The target is the HTH bat-type domain-containing protein from Nitrososphaerota.

Target sequence: MVTEKDESTLLLTFLHNMGYVDEERAVEVGELSAALDLDTERVEEILRRLESDGYVARTRQRGGMVSFYLTGKGVIRVCSIYT

Starting binder, an antibody Fv: VH: QVQLQESGGGLVQPRGSLKLSCAASGFTFSSSLMNWVRQAPGKGLEWVARINAASQGYATYYADSVRDRFTISRDDSQSMLYLQMNNLKTEDTGIYYCVRTVSVYDSNYWGQGTTLTVSS VL: DIQLTQSPSSLAVSAGEKVTMNCKSSQNPPFEILLSMLFAWYRQKPGQSPKLLIYWASTRASGVPDRFTGSGSGTDFTLTISSVQAEDLAVYYCKQTLFGTTFGGGTKLEIK

Predicted structure:
Amino acid sequence: MVTEKDESTLLLTFLHNMGYVDEERAVEVGELSAALDLDTERVEEILRRLESDGYVARTRQRGGMVSFYLTGKGVIRVCSIYT
Amino acid sequence: QVQLQESGGGLVQPRGSLKLSCAASGFTFSSSLMNWVRQAPGKGLEWVARINAASQGYATYYADSVRDRFTISRDDSQSMLYLQMNNLKTEDTGIYYCVRTVSVYDSNYWGQGTTLTVSS
Amino acid sequence: DIQLTQSPSSLAVSAGEKVTMNCKSSQNPPFEILLSMLFAWYRQKPGQSPKLLIYWASTRASGVPDRFTGSGSGTDFTLTISSVQAEDLAVYYCKQTLFGTTFGGGTKLEIK
Repeated sequence: MVTEKDESTLLLTFLHNMGYVDEERAVEVGELSAALDLDTERVEEILRRLESDGYVARTRQRGGMVSFYLTGKGVIRVCSIYT
Repeated sequence: QVQLQESGGGLVQPRGSLKLSCAASGFTFSSSLMNWVRQAPGKGLEWVARINAASQGYATYYADSVRDRFTISRDDSQSMLYLQMNNLKTEDTGIYYCVRTVSVYDSNYWGQGTTLTVSS
Repeated sequence: DIQLTQSPSSLAVSAGEKVTMNCKSSQNPPFEILLSMLFAWYRQKPGQSPKLLIYWASTRASGVPDRFTGSGSGTDFTLTISSVQAEDLAVYYCKQTLFGTTFGGGTKLEIK
């Protein structure tokens, strides 16, 4: 049962299914781009929008790379899409 | 307007080498994931290789059928994608497409293809 | 590695007939939802490069006629052409891009 068909939903679903749900379990933009075969600029644009809406948050992991994970609001959003 | 133009195909004997090129324009090449896809005569599409962007360390990936014989590379300053093909086999014969994926909603962009024939 | 198995490998129909072709993924749980989001159908007309028809398993790409319908869930996907026209002579490929790109073997459609 697919509800909202957009790239924001794709990213939210991927983050949830992979368990990227806290600062210790976050994904770098480049890894996310490669896993979904999407341009990095496009992924960054979507992540900025999701962050602005409070669905994802950024963190800086070892090595200094910016990474993203679902917030509690983001987890709720994903669950509401698929219920 | 996105354009992808492959070149460098030709007739090569088995165990020979050839380098394909793809000239890209109309998008930010340096942030894009780039792929080669091939199609043997009368056969289906086969993914060959991918090279990630600089932000991903230019990581490369290959189909098992070409691993250790083919090398994908890129030159971001010239917006060029390359495929160095060594130790060519007759089963490598086909049309080689340069392919960029932008987003799920936008069409993947395909070049017109360049033909490689490996024959004695 | 994920495999996409298309069936039939070829078929021939008369103009105006309905055509159904299938694609099955070897993808295992729990990624069925992501698989659907990253699942596409392409049409390759003779002498041309492939063109996107359907993405997200069921959404028509821009400019694709209403006679093309994508459907499916889980690991089984279907492309239907409700009333085949002469210009639909082509080979049709399914594709998925989750953790790497895989194409199906293609279904060749001929018009009698």

The structures here are models and the binding outcomes are scores computed from those models, so nothing below has been measured. H: and L: mark the binder's heavy and light chains, residues without a prefix belong to the target, and numbering runs sequentially along each chain.

The first mutant carries two edits, H:N52D in CDR-H2 and L:L98M in CDR-L3. Verdict: predicted to be a severely impaired binder. In the starting design, the reference at this point, H:N52 makes slight contact with A34 and L:L98 does the same with A35. The mutant gives no reliable model of the bound state, so there are no new contacts to read. An acidic side chain probably suits apolar A34 poorly, but the two edits cannot be separated. The reference is unchanged.

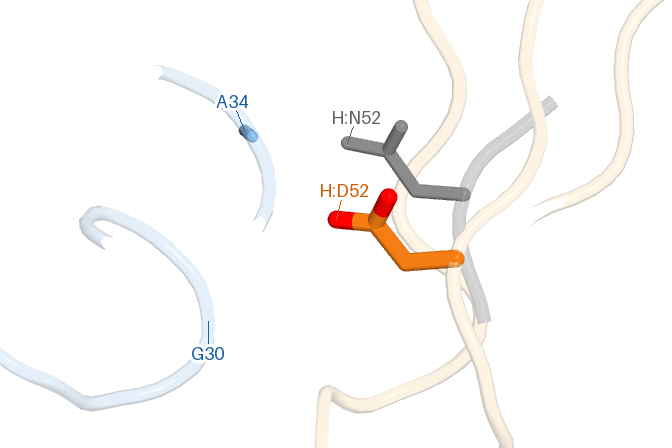
H:N52D in CDR-H2, with G30 and A34 of the target. The close-ups each come from a single predicted structure, whose polar contacts are dashed; a bond that most other predictions lack is treated as absent in the text.

Change: H:N52L in CDR-H2 together with L:P30Q in CDR-L1. Predicted effect on the binder's hold on the target: tighter. H:N52 only grazes A34, whereas H:L52 packs against G30. L:30 touches N17 lightly before and after. Nearby, H:L33 gains a backbone H-bond to D39, H:N35 an H-bond to D37, and H:R50 packing on D37, while H:Q56 loses its H-bond to T40. An apolar side chain likely suits this small, uncharged patch of helix better than an amide does. Both edits are carried forward.

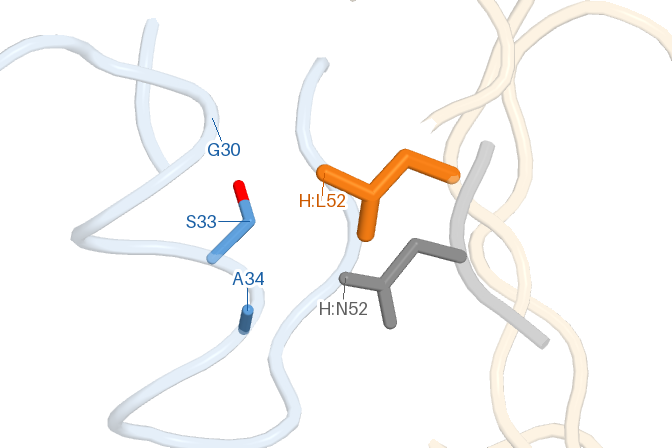
H:N52L in CDR-H2, with G30, S33 and A34 of the target.

For the binder in complex with the target, the L:T97S mutant is predicted to be an affinity-enhancing change. This is a single edit in CDR-L3, so the effect belongs to it. L:T97 packs on D37; L:S97, one methyl smaller, makes only light contact with A35, L36 and D37. Elsewhere H:V104 now packs on E7. The local contacts weaken, so they do not explain the gain. L:S97 joins the reference.

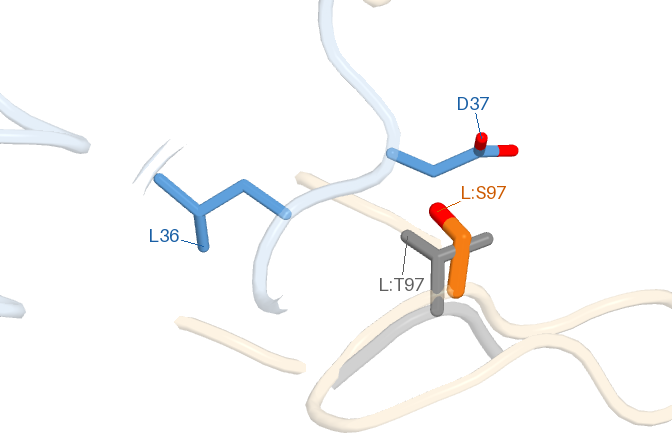
L:T97S in CDR-L3, with L36 and D37 of the target.

The next mutant pairs H:A53P in CDR-H2 with L:Q30K in CDR-L1. Verdict: predicted to be an improved binder. H:A53 has no steady contact with the target, while H:P53 packs on T40. L:30 still does no more than brush N17. H:R50 also picks up packing on A34. Proline offers more apolar surface than alanine, which may be what reaches T40, though the pair is scored as one. Both edits enter the reference.

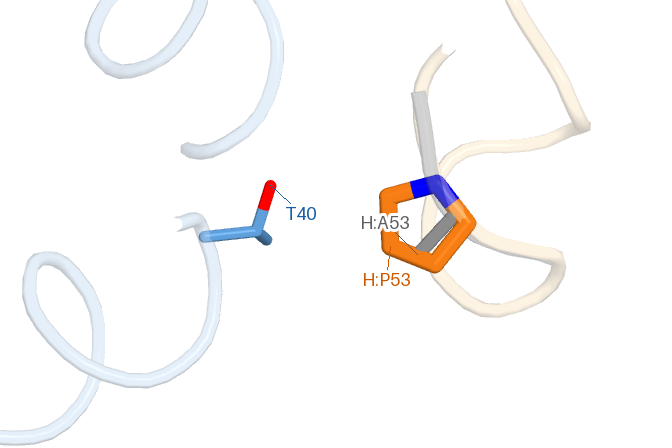
H:A53P in CDR-H2, with T40 of the target.

Change: H:S31N and H:L33R, both in CDR-H1. Predicted effect on the binder's hold on the target: much looser. In the reference, H:S31 H-bonds to E41, and H:L33 packs on S33 and makes a backbone H-bond to D39. H:N31 keeps only slight contact with E41. H:R33 looks productive: it forms a salt bridge with D37 and H-bonds to the backbone of S33, D37 and L38. Yet H:R50 loses its packing on A34 and D37, and H:L52 its packing on G30. The long, charged arginine probably crowds its neighbours, so a new salt bridge need not mean a better interface. The reference stands.

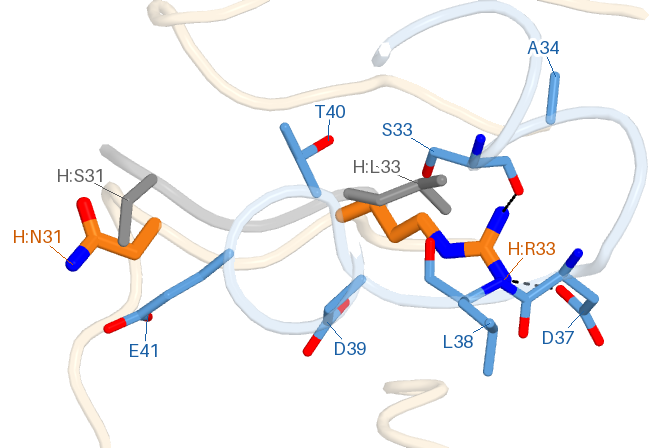
H:S31N and H:L33R in CDR-H1, with S33, A34, D37, L38, D39, T40 and E41 of the target.

For the binder in complex with the target, the mutant with H:Y105S in CDR-H3 and L:K30R in CDR-L1 is predicted to be an affinity-neutral change. H:Y105 packs on D6 and E7 and H-bonds to the backbone of E7; H:S105 keeps only a light touch on E7. L:R30 meets N17 as slightly as L:K30 did. Losing a whole aromatic ring at no visible cost suggests that these contacts sit at the margin, unless L:K30R compensates. The reference stays.

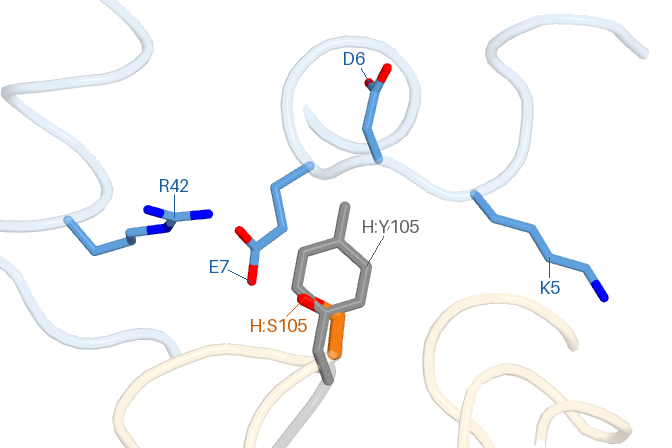
H:Y105S in CDR-H3, with K5, D6, E7 and R42 of the target.

This mutant combines H:S103E in CDR-H3 with L:L34F in CDR-L1. Verdict: predicted to be a severely impaired binder. H:S103 lightly touches E7 and L38, and H:E103 has no steady contact. L:F34 packs on T13, F14 and N17, just as L:L34 does. The damage shows in CDR-H3, where H:V102 loses its backbone H-bond with D39, H:V104 its backbone H-bond to E7, and H:Y105 its H-bond to the backbone of E7. Glutamate is larger than serine and carries the same charge as E7, so H:S103E is the likelier culprit. The reference is kept.

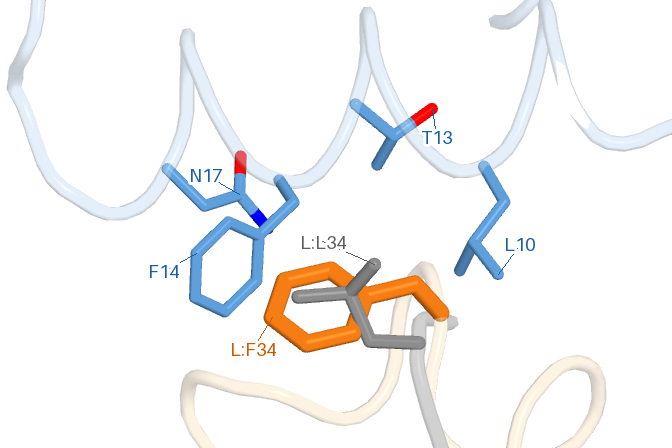
L:L34F in CDR-L1, with L10, T13, F14 and N17 of the target.

Change: H:Y105Q in CDR-H3 and L:L34P in CDR-L1. Predicted effect on the binder's hold on the target: looser. H:Y105 gives up its packing on D6 and E7 and its H-bond to the backbone of E7; H:Q105 only grazes E7 and R42. L:L34 packs on T13, F14 and N17, but L:P34 has no steady contact. The salt bridge from H:R100 to D39 also goes, despite a new one from L:K95 to D37. Since H:Y105S came at no visible cost, the lost apolar packing at L:34 may matter more here. The reference does not change.

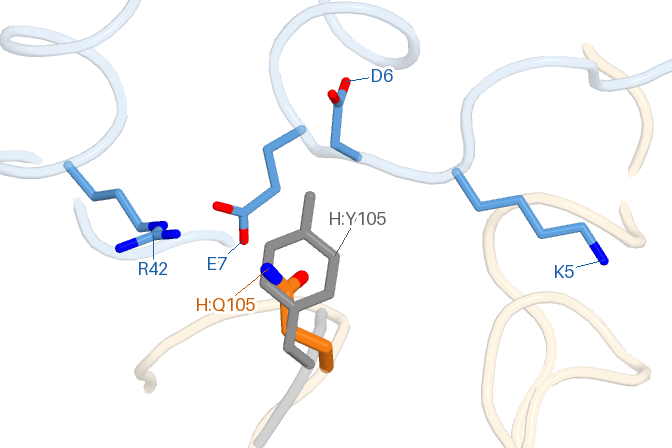
H:Y105Q in CDR-H3, with K5, D6, E7 and R42 of the target.

For the binder in complex with the target, the mutant with H:P53N in CDR-H2 and H:V102T in CDR-H3 is predicted to be an affinity-reducing change. H:P53 packs on T40, while H:N53 only skims T40 and E41. H:V102 shares a backbone H-bond with D39, which H:T102 loses. H:R50 also stops packing on A34 and D37, and H:T101 loses its H-bond to D37. Swapping apolar side chains for polar ones probably weakens both spots, but the shares are unknown. The reference remains.

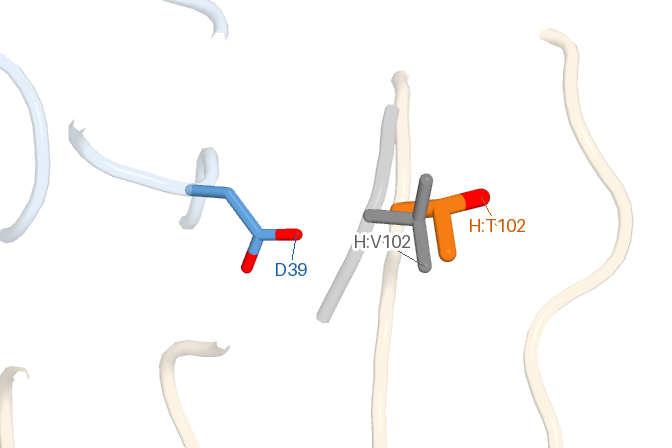
H:V102T in CDR-H3, with D39 of the target.

The next mutant has two edits in CDR-L1, L:K30Y and L:L34D. Verdict: predicted to be a severely impaired binder. L:K30 touches N17 lightly, and L:Y30 touches M18 just as lightly. L:L34 packs on T13, F14 and N17, whereas L:D34 holds nothing steadily. L:I33 loses Y82, L:M37 loses T13, and L:T59 loses its H-bond to K5. A charged carboxylate is a poor partner for F14, which is the likeliest reason. The reference is retained.

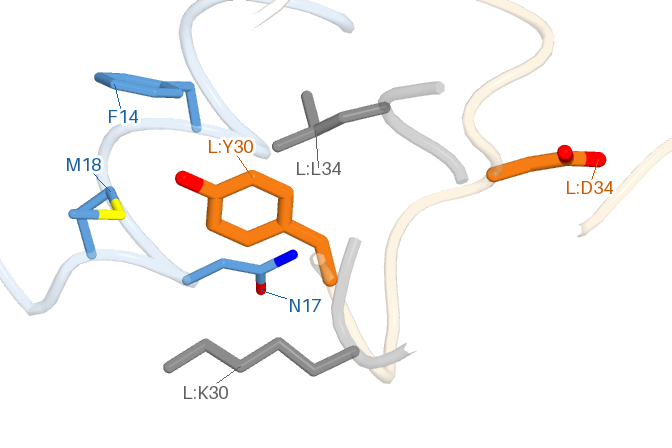
L:K30Y and L:L34D in CDR-L1, with F14, N17 and M18 of the target and the old binder laid onto the new pose.

Change: H:S103Y in CDR-H3, alone. Predicted effect on the binder's hold on the target: looser. H:S103 lightly touches E7 and L38; H:Y103 lightly touches D37 and L38. The same three H-bonds vanish as with H:S103E: H:V102 to D39, H:V104 to E7 and H:Y105 to E7. Tyrosine is uncharged, so size alone may be enough to disturb this loop. The edit is not kept.

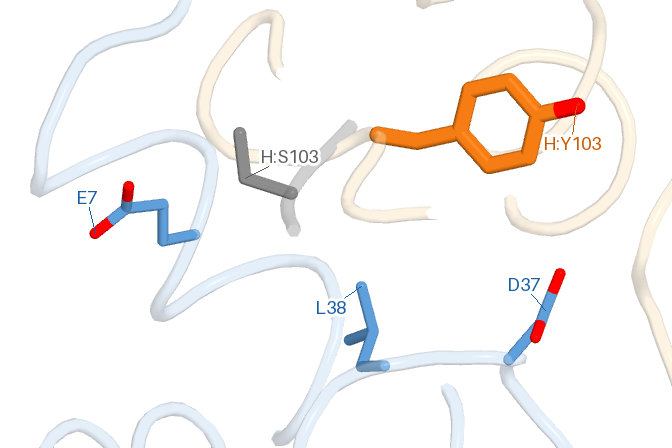
H:S103Y in CDR-H3, with E7, D37 and L38 of the target.

For the binder in complex with the target, the mutant with H:L52V in CDR-H2 and L:L34F in CDR-L1 is predicted to be an affinity-neutral change. H:V52 still packs on G30, as H:L52 does. L:F34 keeps T13, F14 and N17 and adds M18. H:L33 swaps its contacts with S33 and D39 for packing on D37, and H:Q56 loses T40. Each edit trades one apolar side chain for another, which may be why little changes. The reference stays as it was.

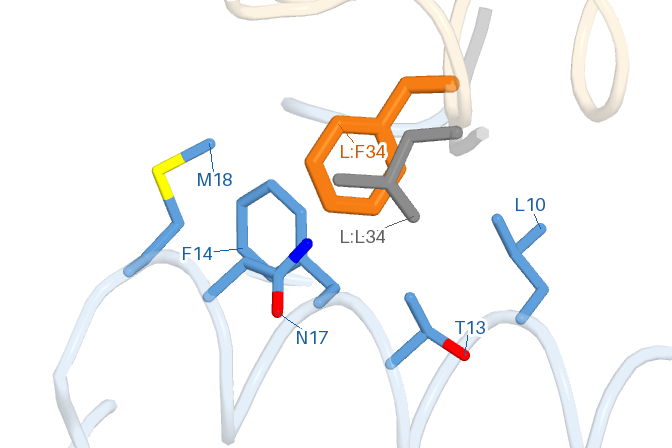
L:L34F in CDR-L1, with L10, T13, F14, N17 and M18 of the target.

This mutant carries only L:K30Q in CDR-L1. Verdict: predicted to be an equivalent binder. Lysine and glutamine both touch N17 lightly, so the positive charge seems to add little. The result also looks back: with glutamine here and H:P53 in place, the prediction holds level, so the gain from H:A53P with L:Q30K probably came mostly from the proline. The reference keeps lysine.

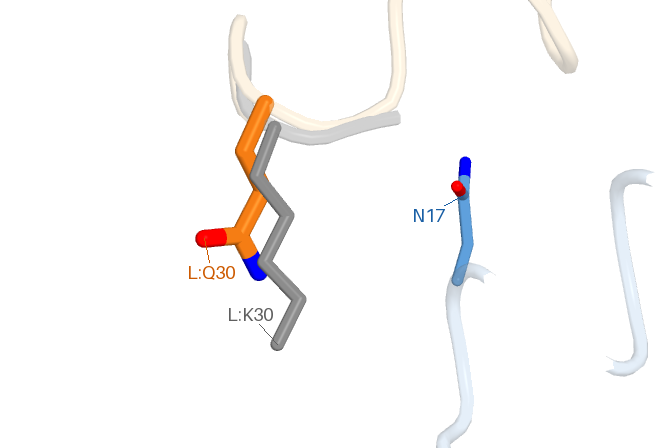
L:K30Q in CDR-L1, with N17 of the target.

Change: L:F99V in CDR-L3, alone. Predicted effect on the binder's hold on the target: looser. L:F99 packs on F14, M18 and A35 and shares a backbone H-bond with A35. L:V99 keeps the H-bond but loses the packing. L:K95 gains a salt bridge with D37, while L:T101 loses its H-bond there. Valine is apolar too, so what is missing is probably the size and aromatic surface of phenylalanine. The reference keeps L:F99.

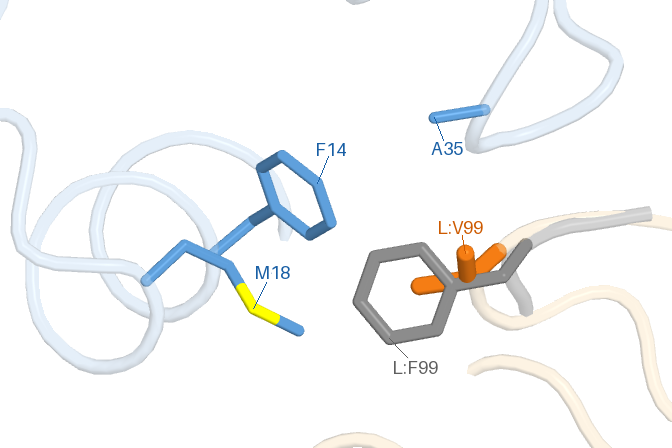
L:F99V in CDR-L3, with F14, M18 and A35 of the target.

For the binder in complex with the target, the H:S32A mutant, a single edit in CDR-H1, is predicted to be an affinity-neutral change. Serine and alanine both make only slight contact with D39, so the hydroxyl appears dispensable. The reference keeps serine.

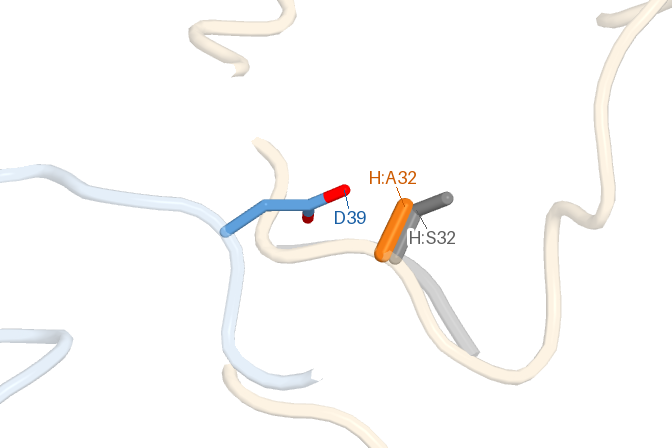
H:S32A in CDR-H1, with D39 of the target.

The next mutant pairs L:K30N with L:I33F, both in CDR-L1. Verdict: predicted to be an impaired binder. L:N30 still brushes N17, and L:F33 still packs on Y82, as L:I33 does. The one listed loss is the H-bond from L:T59 to K5, which is thin evidence for the result. The reference is unchanged.

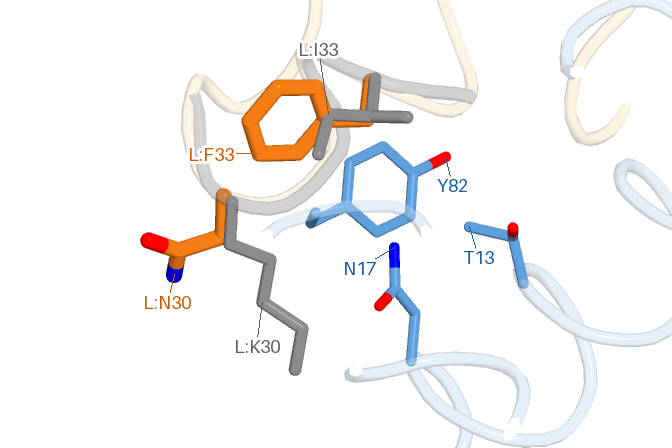
L:K30N and L:I33F in CDR-L1, with T13, N17 and Y82 of the target.

The best design overall is therefore the reference set by H:A53P with L:Q30K. It differs from the start by H:N52L, H:A53P, L:P30K and L:T97S, and is predicted to bind far better.

Final binder: VH: QVQLQESGGGLVQPRGSLKLSCAASGFTFSSSLMNWVRQAPGKGLEWVARILPASQGYATYYADSVRDRFTISRDDSQSMLYLQMNNLKTEDTGIYYCVRTVSVYDSNYWGQGTTLTVSS VL: DIQLTQSPSSLAVSAGEKVTMNCKSSQNPKFEILLSMLFAWYRQKPGQSPKLLIYWASTRASGVPDRFTGSGSGTDFTLTISSVQAEDLAVYYCKQSLFGTTFGGGTKLEIK

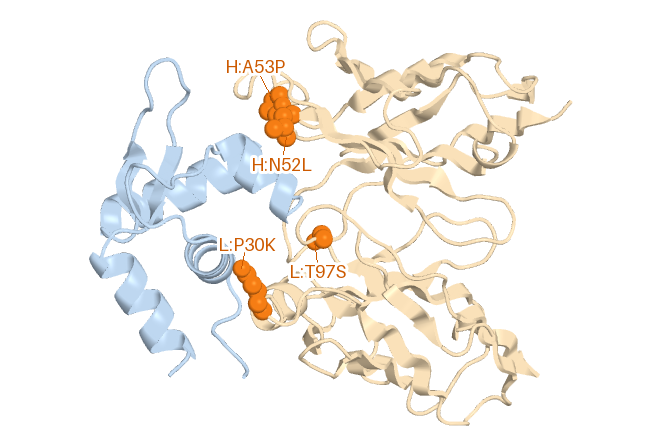
The whole final complex, with the target in pale blue, the binder in pale orange, and the side chains that differ from the start as orange spheres.

What does this target want from a binder? On the light chain, the predictions favor apolar side chains against the helix around F14 and M18. L:99 wants a phenylalanine, since valine alone costs binding. L:34 accepts leucine or phenylalanine, while proline and aspartate appear only in weakened pairs. L:97 favors serine over threonine, for reasons the contacts leave open. L:30 is permissive: lysine and glutamine score alike.

On the heavy chain, H:52 favors an aliphatic side chain over G30, and H:53 favors proline against T40. H:103 should stay small, because bulk there goes with lost H-bonds from CDR-H3. H:32 is free to lose its hydroxyl, and H:105 may tolerate change. H:R50 and H:R100 form salt bridges with D37 and D39, sensible partners for acidic residues, though neither arginine was varied.

Two things are best avoided. One is new negative charge: H:N52D, H:S103E and L:L34D each sit in a severely weakened mutant, though never alone. The other is a large new side chain that gains its own contact at its neighbours' expense, as H:L33R seems to do, with the caveat that H:S31N came with it.